Client: The target is a bacterial YybH family protein: MPANEPEQLHRLFEQAFNAGDLEALMELYEPDAALIPQPGVTVEGSDGIREALRWFLDRRGQISLDTTLSLRVGDLAYLSNRWTLTGGTMPDGSPAALGATTAEVARRQDDGSWLYVIDNAWGDQATA

The starting binder is a nanobody, numbered sequentially along its chain: EVQLVESGGGLVQAGGSLRLSCVASGITFLSYSMAWYRQPPGNERDWVATIAGDQTYYADSVKGRFTVSRDNAKNTLYLQMNSLEPEDTATYYCWDFVRQIWGQGTLVTVSS

Here is the predicted structure of the unmutated complex.
């Protein structure tokens, strides 16, 4: 189901992530979108985003996204959510317990749906 | 550049207590998730404790004896270690998973 409002991206992301559905997650991004999967690192385009998302899915945890800001101006939206990933396992076997507040830009498509253009998963964790 | 610096290690008798600190510099805030690891002499690095937001997690071997906490205003992560046993002897490291950085380590020696 496409996002008809920008903040619906957060619900769709949570659903797809918790279902382990990488292809559904990839459908939430424009083909040339940028993702910041860790502070100081930017990946661009579908191949980079897919690799980053697969790493998070491989933790086998559950993600929760709570929208904290949705600000729409025309065909652009600035979004933020508080996310947590729990219940999974880091590569070394320790508990996966991650989280941050995002900074995201979404864009309205010709069919009226919304997709991510910029997804900074670590918006409150800026590097110096 | 971001740096993690541990302190508070030393020699202590079995049954004693120590408080370790890990001060982060070069950042405005500690990461949501911070962890303590330890490396016993001649062994691999083992996970000890994680603090993520308001939640804390502990390895079975330290549960009930160790407490992880933090002071975000000071960018400092703490590990309170009580009822220390000789098996707790190790170099203790703080870890920031998000930034992929380790501290330098601080040695804790627990004597019989």
């Amino acid at each position: 189901m496409p996002a008809n409002e920008p903040e619906q991206l957060h619900r769709l992301f949570e659903q797809a992530f918790n279902a382990g559905d990488l292809e559904a997650l990839m459908e939430l991004y424009e083909p040339d979108a940028a993702l910041i999967p860790q502070p100081g690192v930017t990946v661009e385009g579908s191949d980079g985003i897919r690799e980053a998302l697969r790493w998070f899915l491989d933790r086998r945890g559950q993600i929760s996204l709570d929208t904290t800001l949705s600000l729409r101006v025309g065909d652009l939206a600035y979004l933020s959510n508080r996310w947590t990933l729990t219940g999974g396992t880091m590569p070394d076997g320790s508990p996966a317990a991650l989280g941050a507040t995002t900074a995201e830009v979404a864009r309205r498509q010709d069919d009226g749906s919304w997709l991510y253009v910029i997804d900074n998963a670590w918006g409150d964790q800026a590097t110096a | 550049e971001v740096q993690l610096v541990e302190s508070g290690g030393g020699l202590v008798q079995a049954g004693g207590s120590l408080r370790l600190s890990c001060v982060a510099s070069g950042i405005t805030f500690l990461s949501y998730s911070m962890a303590w690891y330890r490396q016993p002499p001649g062994n691999e690095r083992d996970w000890v404790a994680t603090i993520a937001g308001d939640q804390t997690y502990y390895a079975d071997s330290v549960k009930g004896r160790f407490t992880v906490s933090r002071d975000n205003a000071k960018n400092t992560l703490y590990l309170q270690m009580n009822s220390l046993e000789p098996e707790d002897t190790a170099t203790y490291y703080c870890w920031d998973f998000v930034r992929q950085i380790w501290g330098q380590g601080t040695l804790v020696t627990v004597s019989s």

Where do they meet?

Consultant: The site spans target strand residues, including T84, M90 and P95 to G99, and loops around P39, D92 and W122 to A128. The nanobody brings its three CDR loops, plus framework Y37, hydrogen-bonded to target D92, and W47, resting on target S94 and P95. All structures and binding effects here are predictions, not laboratory measurements. Each step modifies the best design so far, called the parent.

Client: In CDR2, A52 rests against target A97. Could A52F cost the binder some of its grip?

Consultant: Yes, the predicted grip loosens greatly, and no reliable binding arrangement emerges. Alanine probably sits too close to the target strand to leave room for a phenyl ring. The starting design remains the parent.

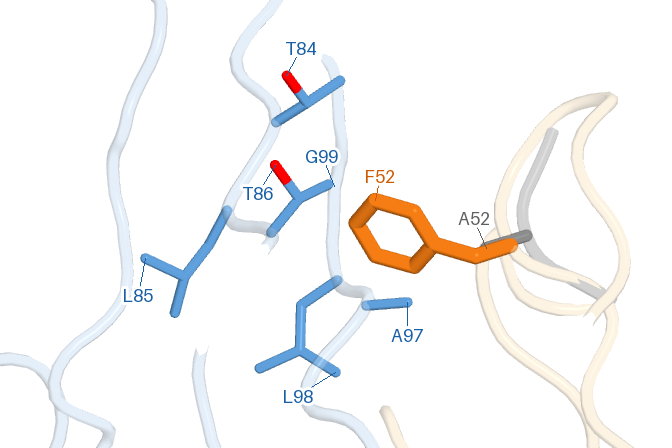
A52F laid onto the parent's pose near target T84, A97 and L98, with the old side chain gray, the new one orange and target residues blue. These views use one predicted model apiece and draw its polar contacts as dashes; the discussion ignores those that don't recur across predictions.

Client: F29 in CDR1 grazes target D124 and Q125, while V98 in CDR3 lies against target P39 and W122. Does F29S with V98A reduce binding?

Consultant: No, predicted binding increases, and this becomes the parent. S29 has no lasting contact, and A98 meets target W122 and Q125. Binder R99 and Q100 gain hydrogen bonds to target Q125 and Q38, respectively. Smaller side chains may let CDR3 settle closer, though neither replacement can be credited alone.

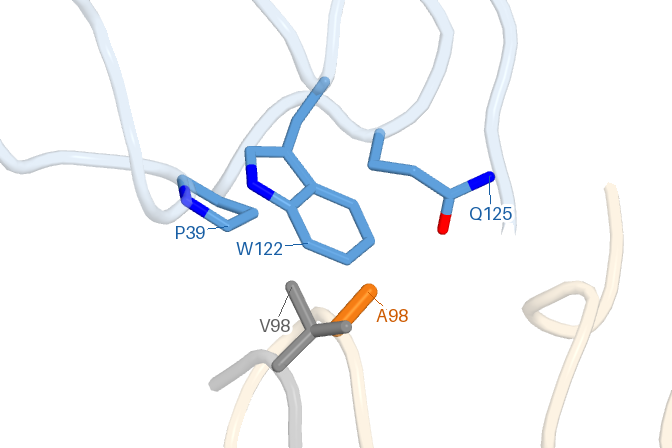
V98A beside target P39, W122 and Q125.

Client: Estimate whether A52F with Q100N improves, impairs or maintains binding. A52 still touches target A97, and Q100 has that bond to target Q38.

Consultant: It likely impairs it severely, with no trustworthy complex predicted. The shorter asparagine might fall short of Q38, but A52F caused similar trouble alone and could account for everything.

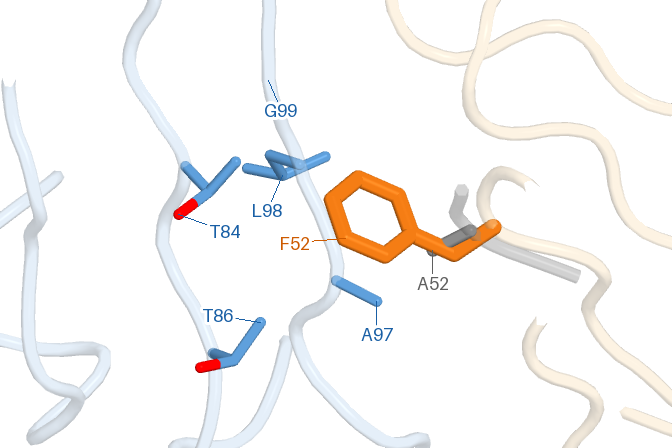
A52F beside target T86, A97 and L98.

Client: In CDR1, Y32 covers target T84, L98 and G99, and S33 hydrogen-bonds to the backbone of target A97. Where does Y32H with S33K stand relative to the parent?

Consultant: Far behind in predicted binding, and its placement is uncertain. Histidine offers a smaller, more polar ring, and lysine puts a long charged chain where a short hydroxyl meets the strand. Either could be responsible.

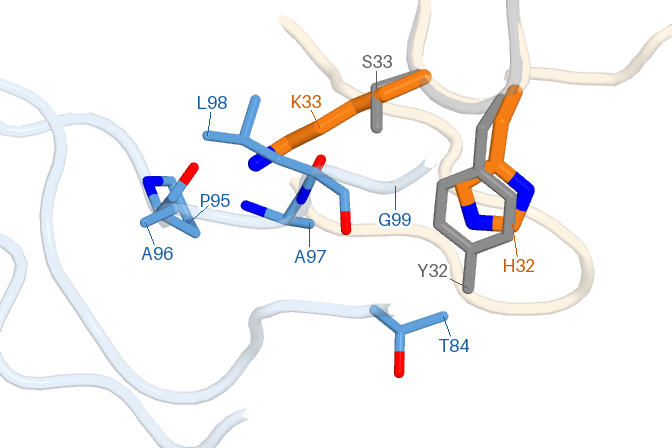
Y32H and S33K laid onto the parent's pose near target T84, A97, L98 and G99.

Client: Say we engineer R99W into CDR3, where arginine hydrogen-bonds to target Q125. Gain, loss or no real change?

Consultant: A large predicted gain, making this the parent. W99 still bonds to Q125, lies against target P39 and Q125 to T127, and reaches target Q38 with a backbone hydrogen bond. Binder T28 gains a backbone bond with target A126, and A98 now touches target P39. The broad indole probably fills the space between two target loops while still offering a hydrogen-bond donor.

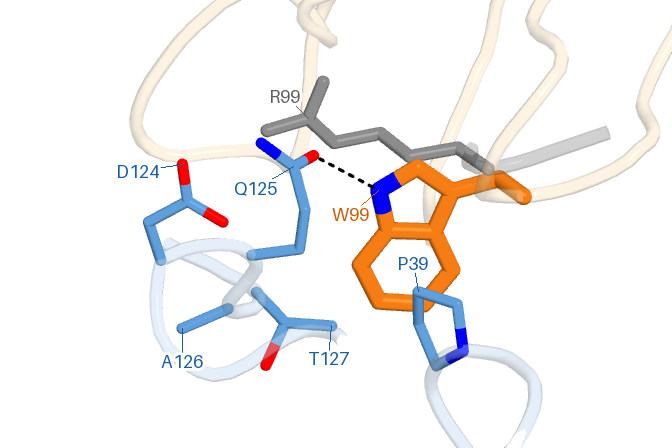
R99W among target P39, Q125, A126 and T127.

Client: Binder A98 now nestles against target P39 and W122. Is A98D enhancing, neutral or detrimental for affinity?

Consultant: Strongly detrimental, by prediction. Aspartate keeps both contacts and hydrogen-bonds to target Q125, but the binder shifts. It loses the bonds from S31 to target Q125 and from the W99 backbone to target Q38, and Y32 leaves target T84. Burying a charge against proline and tryptophan probably costs more than the new bond repays.

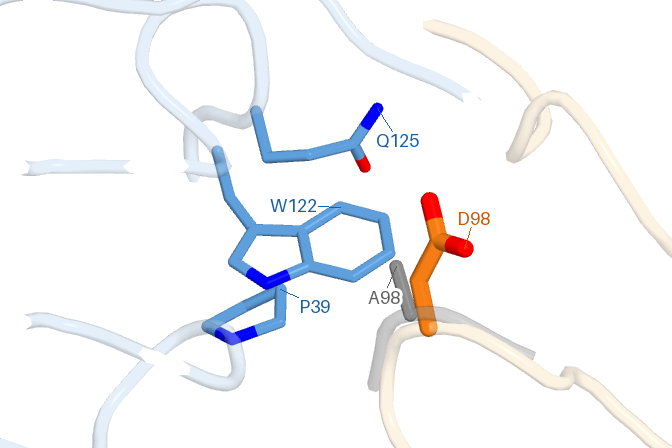
A98D beside target P39, W122 and Q125.

Client: G26 in CDR1 shares a backbone hydrogen bond with target A128, and Y32 covers target T84, L98 and G99. Could G26K with Y32E weaken the grip?

Consultant: Yes, the modelled grip loosens sharply. K26 keeps the backbone bond. E32 forms a salt bridge with target R82, but sits near the like-charged target D124 and keeps only G99 of its old partners. Binder Y57 also loses target P95, and Q100 its bond to target Q38. I suspect the missing ring, although the replacements aren't separated.

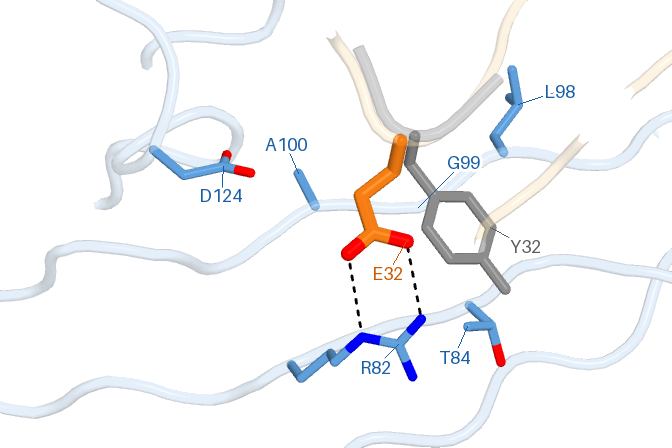
Y32E near target R82, G99 and D124.

Client: Next to G26 and its bond with target A128, I27 brushes target A126 to A128. Does G26D with I27N reduce binding?

Consultant: Yes, it is predicted to reduce it greatly. Neither new residue holds a contact. Binder T28 loses target A126 and A128, and W99 stops packing against target Q125, although S33 picks up target L98. The replacements may reshape the stretch of CDR1 that pairs with the target's tail.

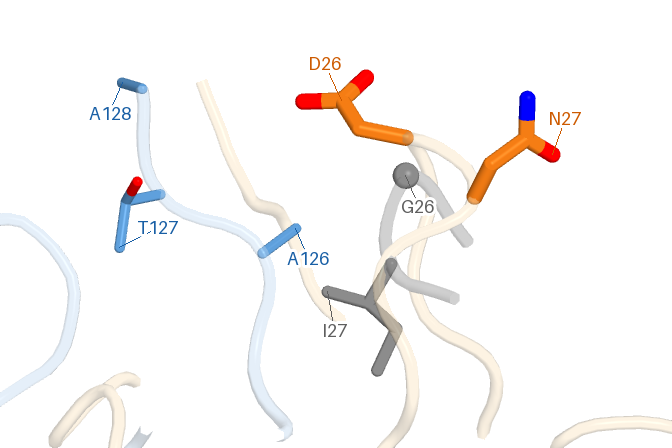
G26D and I27N near target A126, T127 and A128.

Client: What is your estimate for A98D with W99R? A98 touches target P39 and W122, while W99 engages target Q38, P39 and Q125 to T127.

Consultant: It likely impairs binding badly. In the prediction, D98 touches only W122, R99 keeps just a hydrogen bond to Q125, and binder G26 and T28 lose their backbone bonds to the tail. Each of these residues has already compared poorly with the one it displaces, so both probably contribute.

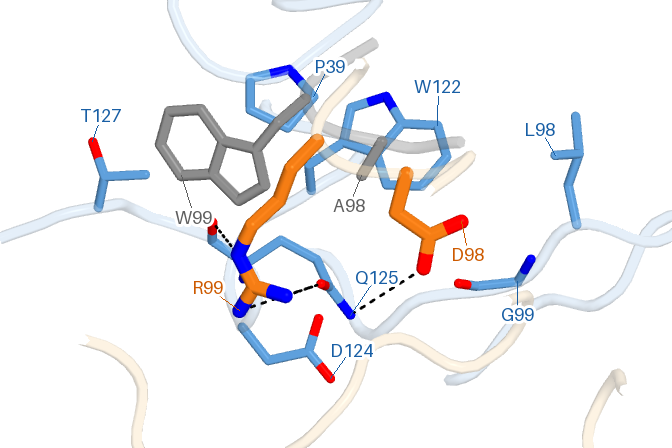
A98D and W99R near target P39, W122 and Q125.

Client: Where does A98S stand against the parent, again changing the alanine on target P39 and W122?

Consultant: Behind it in predicted binding, though by less than A98D. Serine retains both contacts and adds target Q125, yet the W99 backbone bond to target Q38 disappears. Even a small hydroxyl seems to suit this largely nonpolar spot less well than a methyl.

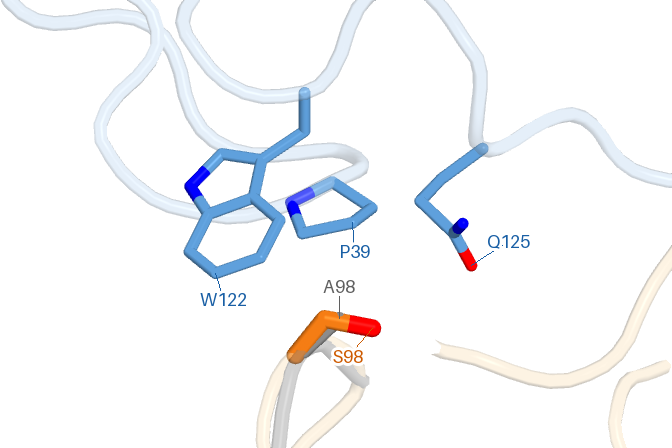
A98S beside target P39, W122 and Q125.

Client: Say we combine A52K, at the contact with target A97, and A98V, at the contact with target P39 and W122. Gain, loss or no real change?

Consultant: A large predicted loss, with no dependable placement of the binder. Valine 98 is compatible with a complex in the starting design, so suspicion falls on lysine, another bulky residue at 52. Valine beside W99 could still contribute.

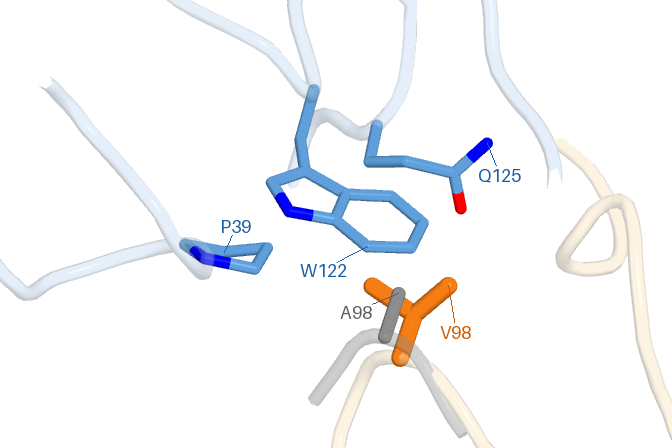
A98V near target P39, W122 and Q125.

Client: How would you classify G26S with I27T, given the G26 bond to target A128 and the light touch of I27 on the tail?

Consultant: Detrimental to predicted affinity, though less so than G26D with I27N. S26 has no stable contact and T27 only skims target A126. Again T28 loses target A126 and A128, and W99 its packing on target Q125. Both pairs make position 27 polar, so isoleucine may support the loop's shape.

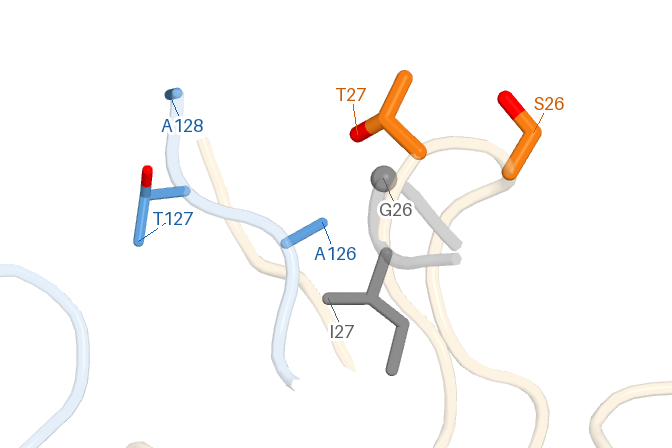
G26S and I27T near target A126, T127 and A128.

Client: Could G26Y with A98S cost some grip? The old contacts are target A128 for G26, and target P39 and W122 for A98.

Consultant: Yes, the predicted grip loosens, much as with A98S alone. S98 touches W122 and hydrogen-bonds to target Q125, but leaves P39, and the W99 bond to target Q38 goes again. Y26, like K26, preserves the bond with A128, which suggests that this pairing depends more on I27 than on glycine.

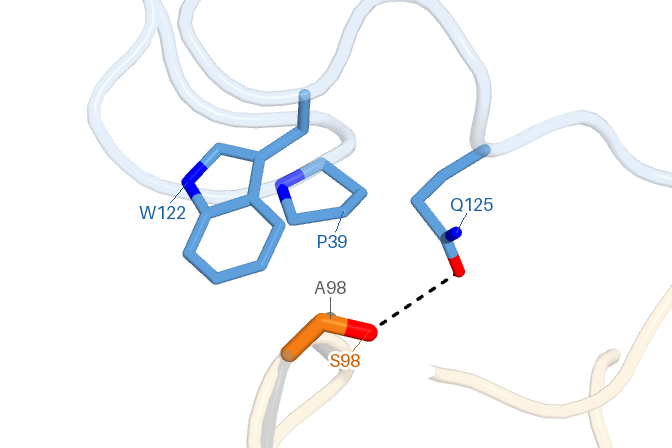
A98S near target P39, W122 and Q125.

Client: Q100 both touches and hydrogen-bonds to target Q38, and A98 sits on target P39 and W122. Does A98Y with Q100N reduce binding?

Consultant: Yes, heavily in the prediction. Y98 keeps those partners, adds target Q125 and bonds to the W122 backbone, while binder F97 gains target W55 and W122. But N100 loses hold of Q38, and binder T28, S31 and W99 each lose a hydrogen bond. The ring may wedge the surfaces apart, and asparagine may be too short.

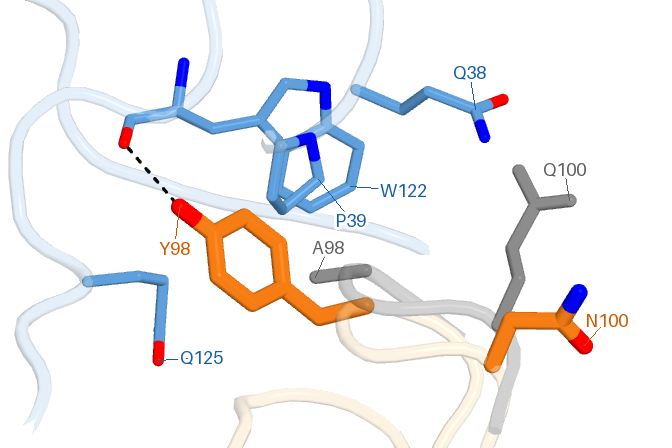
A98Y and Q100N near target Q38, P39, W122 and Q125.

Client: S31 in CDR1 hydrogen-bonds to target Q125. Would you expect S31E to improve, impair or maintain binding?

Consultant: I expect it to impair binding greatly. Glutamate only skirts target R82 and G99. Binder Y32 gains target Q125, but G26 and T28 lose their hold on the tail. A longer, acidic side chain near target D124 may push CDR1 out of position.

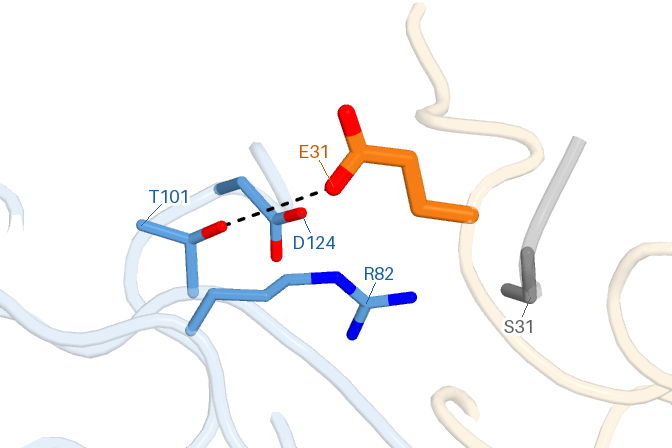
S31E near target R82, T101 and D124, with the parent laid onto the variant's pose.

Client: Y57 in CDR2 lies across target P95 and A97. Where does Y57R stand relative to the parent?

Consultant: Far behind in computed binding. Arginine makes only glancing contact with P95 and none with A97. A flexible, charged chain is probably a poor substitute for a flat ring on this nonpolar patch.

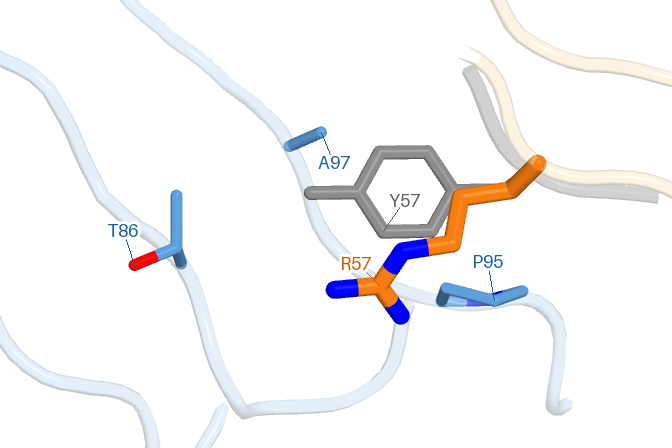
Y57R near target T86, P95 and A97.

Client: Say we introduce S31G and F97Y. S31 bonds to target Q125, and F97 in CDR3 rests on target M90 and L98. Gain, loss or no real change?

Consultant: A predicted gain, and this becomes the parent. G31 only grazes Q125, Y97 keeps both partners, and binder A98 gains contact with Q125. The serine's bond is evidently dispensable here. Glycine might let the surfaces settle closer, but the contacts don't clearly explain the gain or assign it to either replacement.

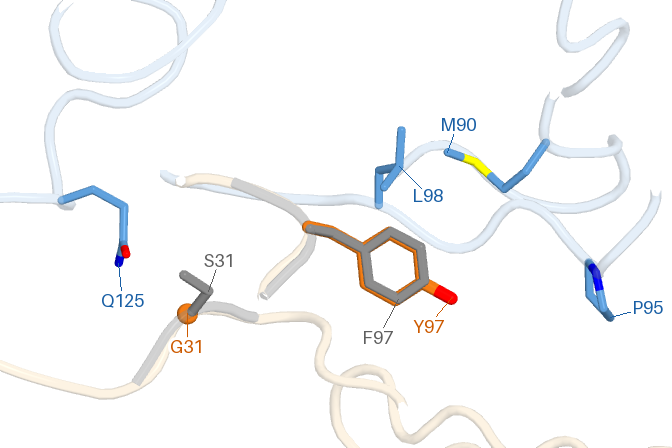
S31G and F97Y near target M90, L98 and Q125.

Client: Classify Y57F, at the ring covering target P95 and A97: enhancing, neutral or detrimental?

Consultant: About neutral for predicted affinity, so the parent stays. Phenylalanine keeps both contacts. Taken with Y57R, this suggests that the ring matters and its hydroxyl adds little.

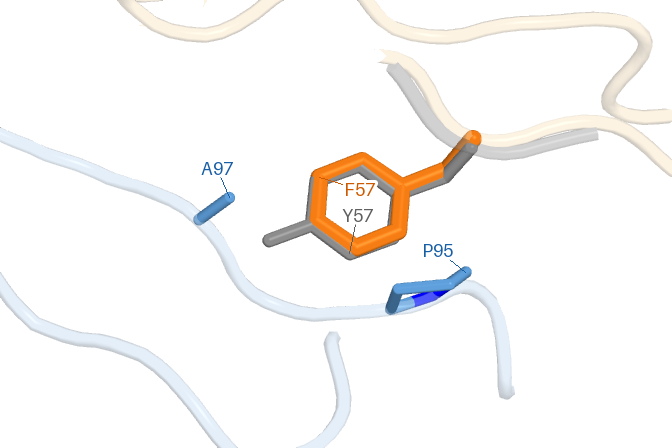
Y57F beside target P95 and A97.

Client: Which design is best overall?

Consultant: The one carrying F29S, S31G, F97Y, V98A and R99W. It has a confidently modelled interface and is predicted to bind far better than the start. Its sequence is: EVQLVESGGGLVQAGGSLRLSCVASGITSLGYSMAWYRQPPGNERDWVATIAGDQTYYADSVKGRFTVSRDNAKNTLYLQMNSLEPEDTATYYCWDYAWQIWGQGTLVTVSS

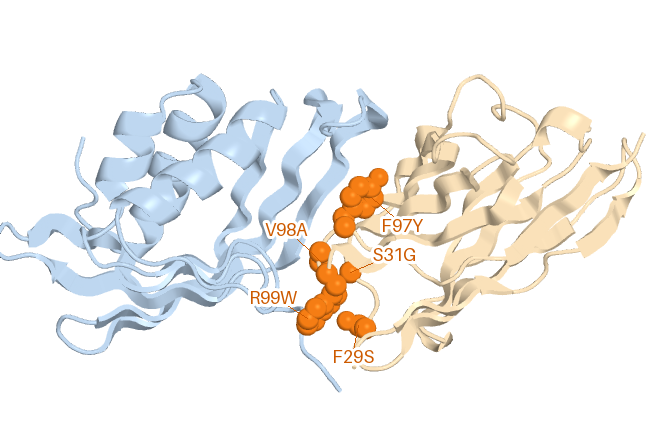
The whole final complex, with the target pale blue, the binder pale orange and side chains that differ from the start as orange spheres.

Client: What does this target want from a binder?

Consultant: Along the target strands, the predictions favor aromatic rings: binder Y32 on target T84, L98 and G99, tyrosine or phenylalanine at 57 on target P95 and A97, and Y97 on target M90 and L98. Small S33 and A52 fit beside target A97. Framework Y37 and W47 also make contact, though neither is varied.

At the target loops, they favor tryptophan at binder 99, the clearest single gain, with alanine at 98 against target P39 and W122 and glutamine at 100 reaching target Q38. In CDR1, they favor small residues at 29 and 31 and keeping I27, with the G26 and T28 backbones paired to the target's tail.

They disfavor bulk at 52, polar or large residues at 98, and charges at 31, 32, 33 or 57, though some of that evidence comes from paired replacements. A new hydrogen bond or salt bridge is a poor trade in these models when it disturbs the packing and backbone bonds around it.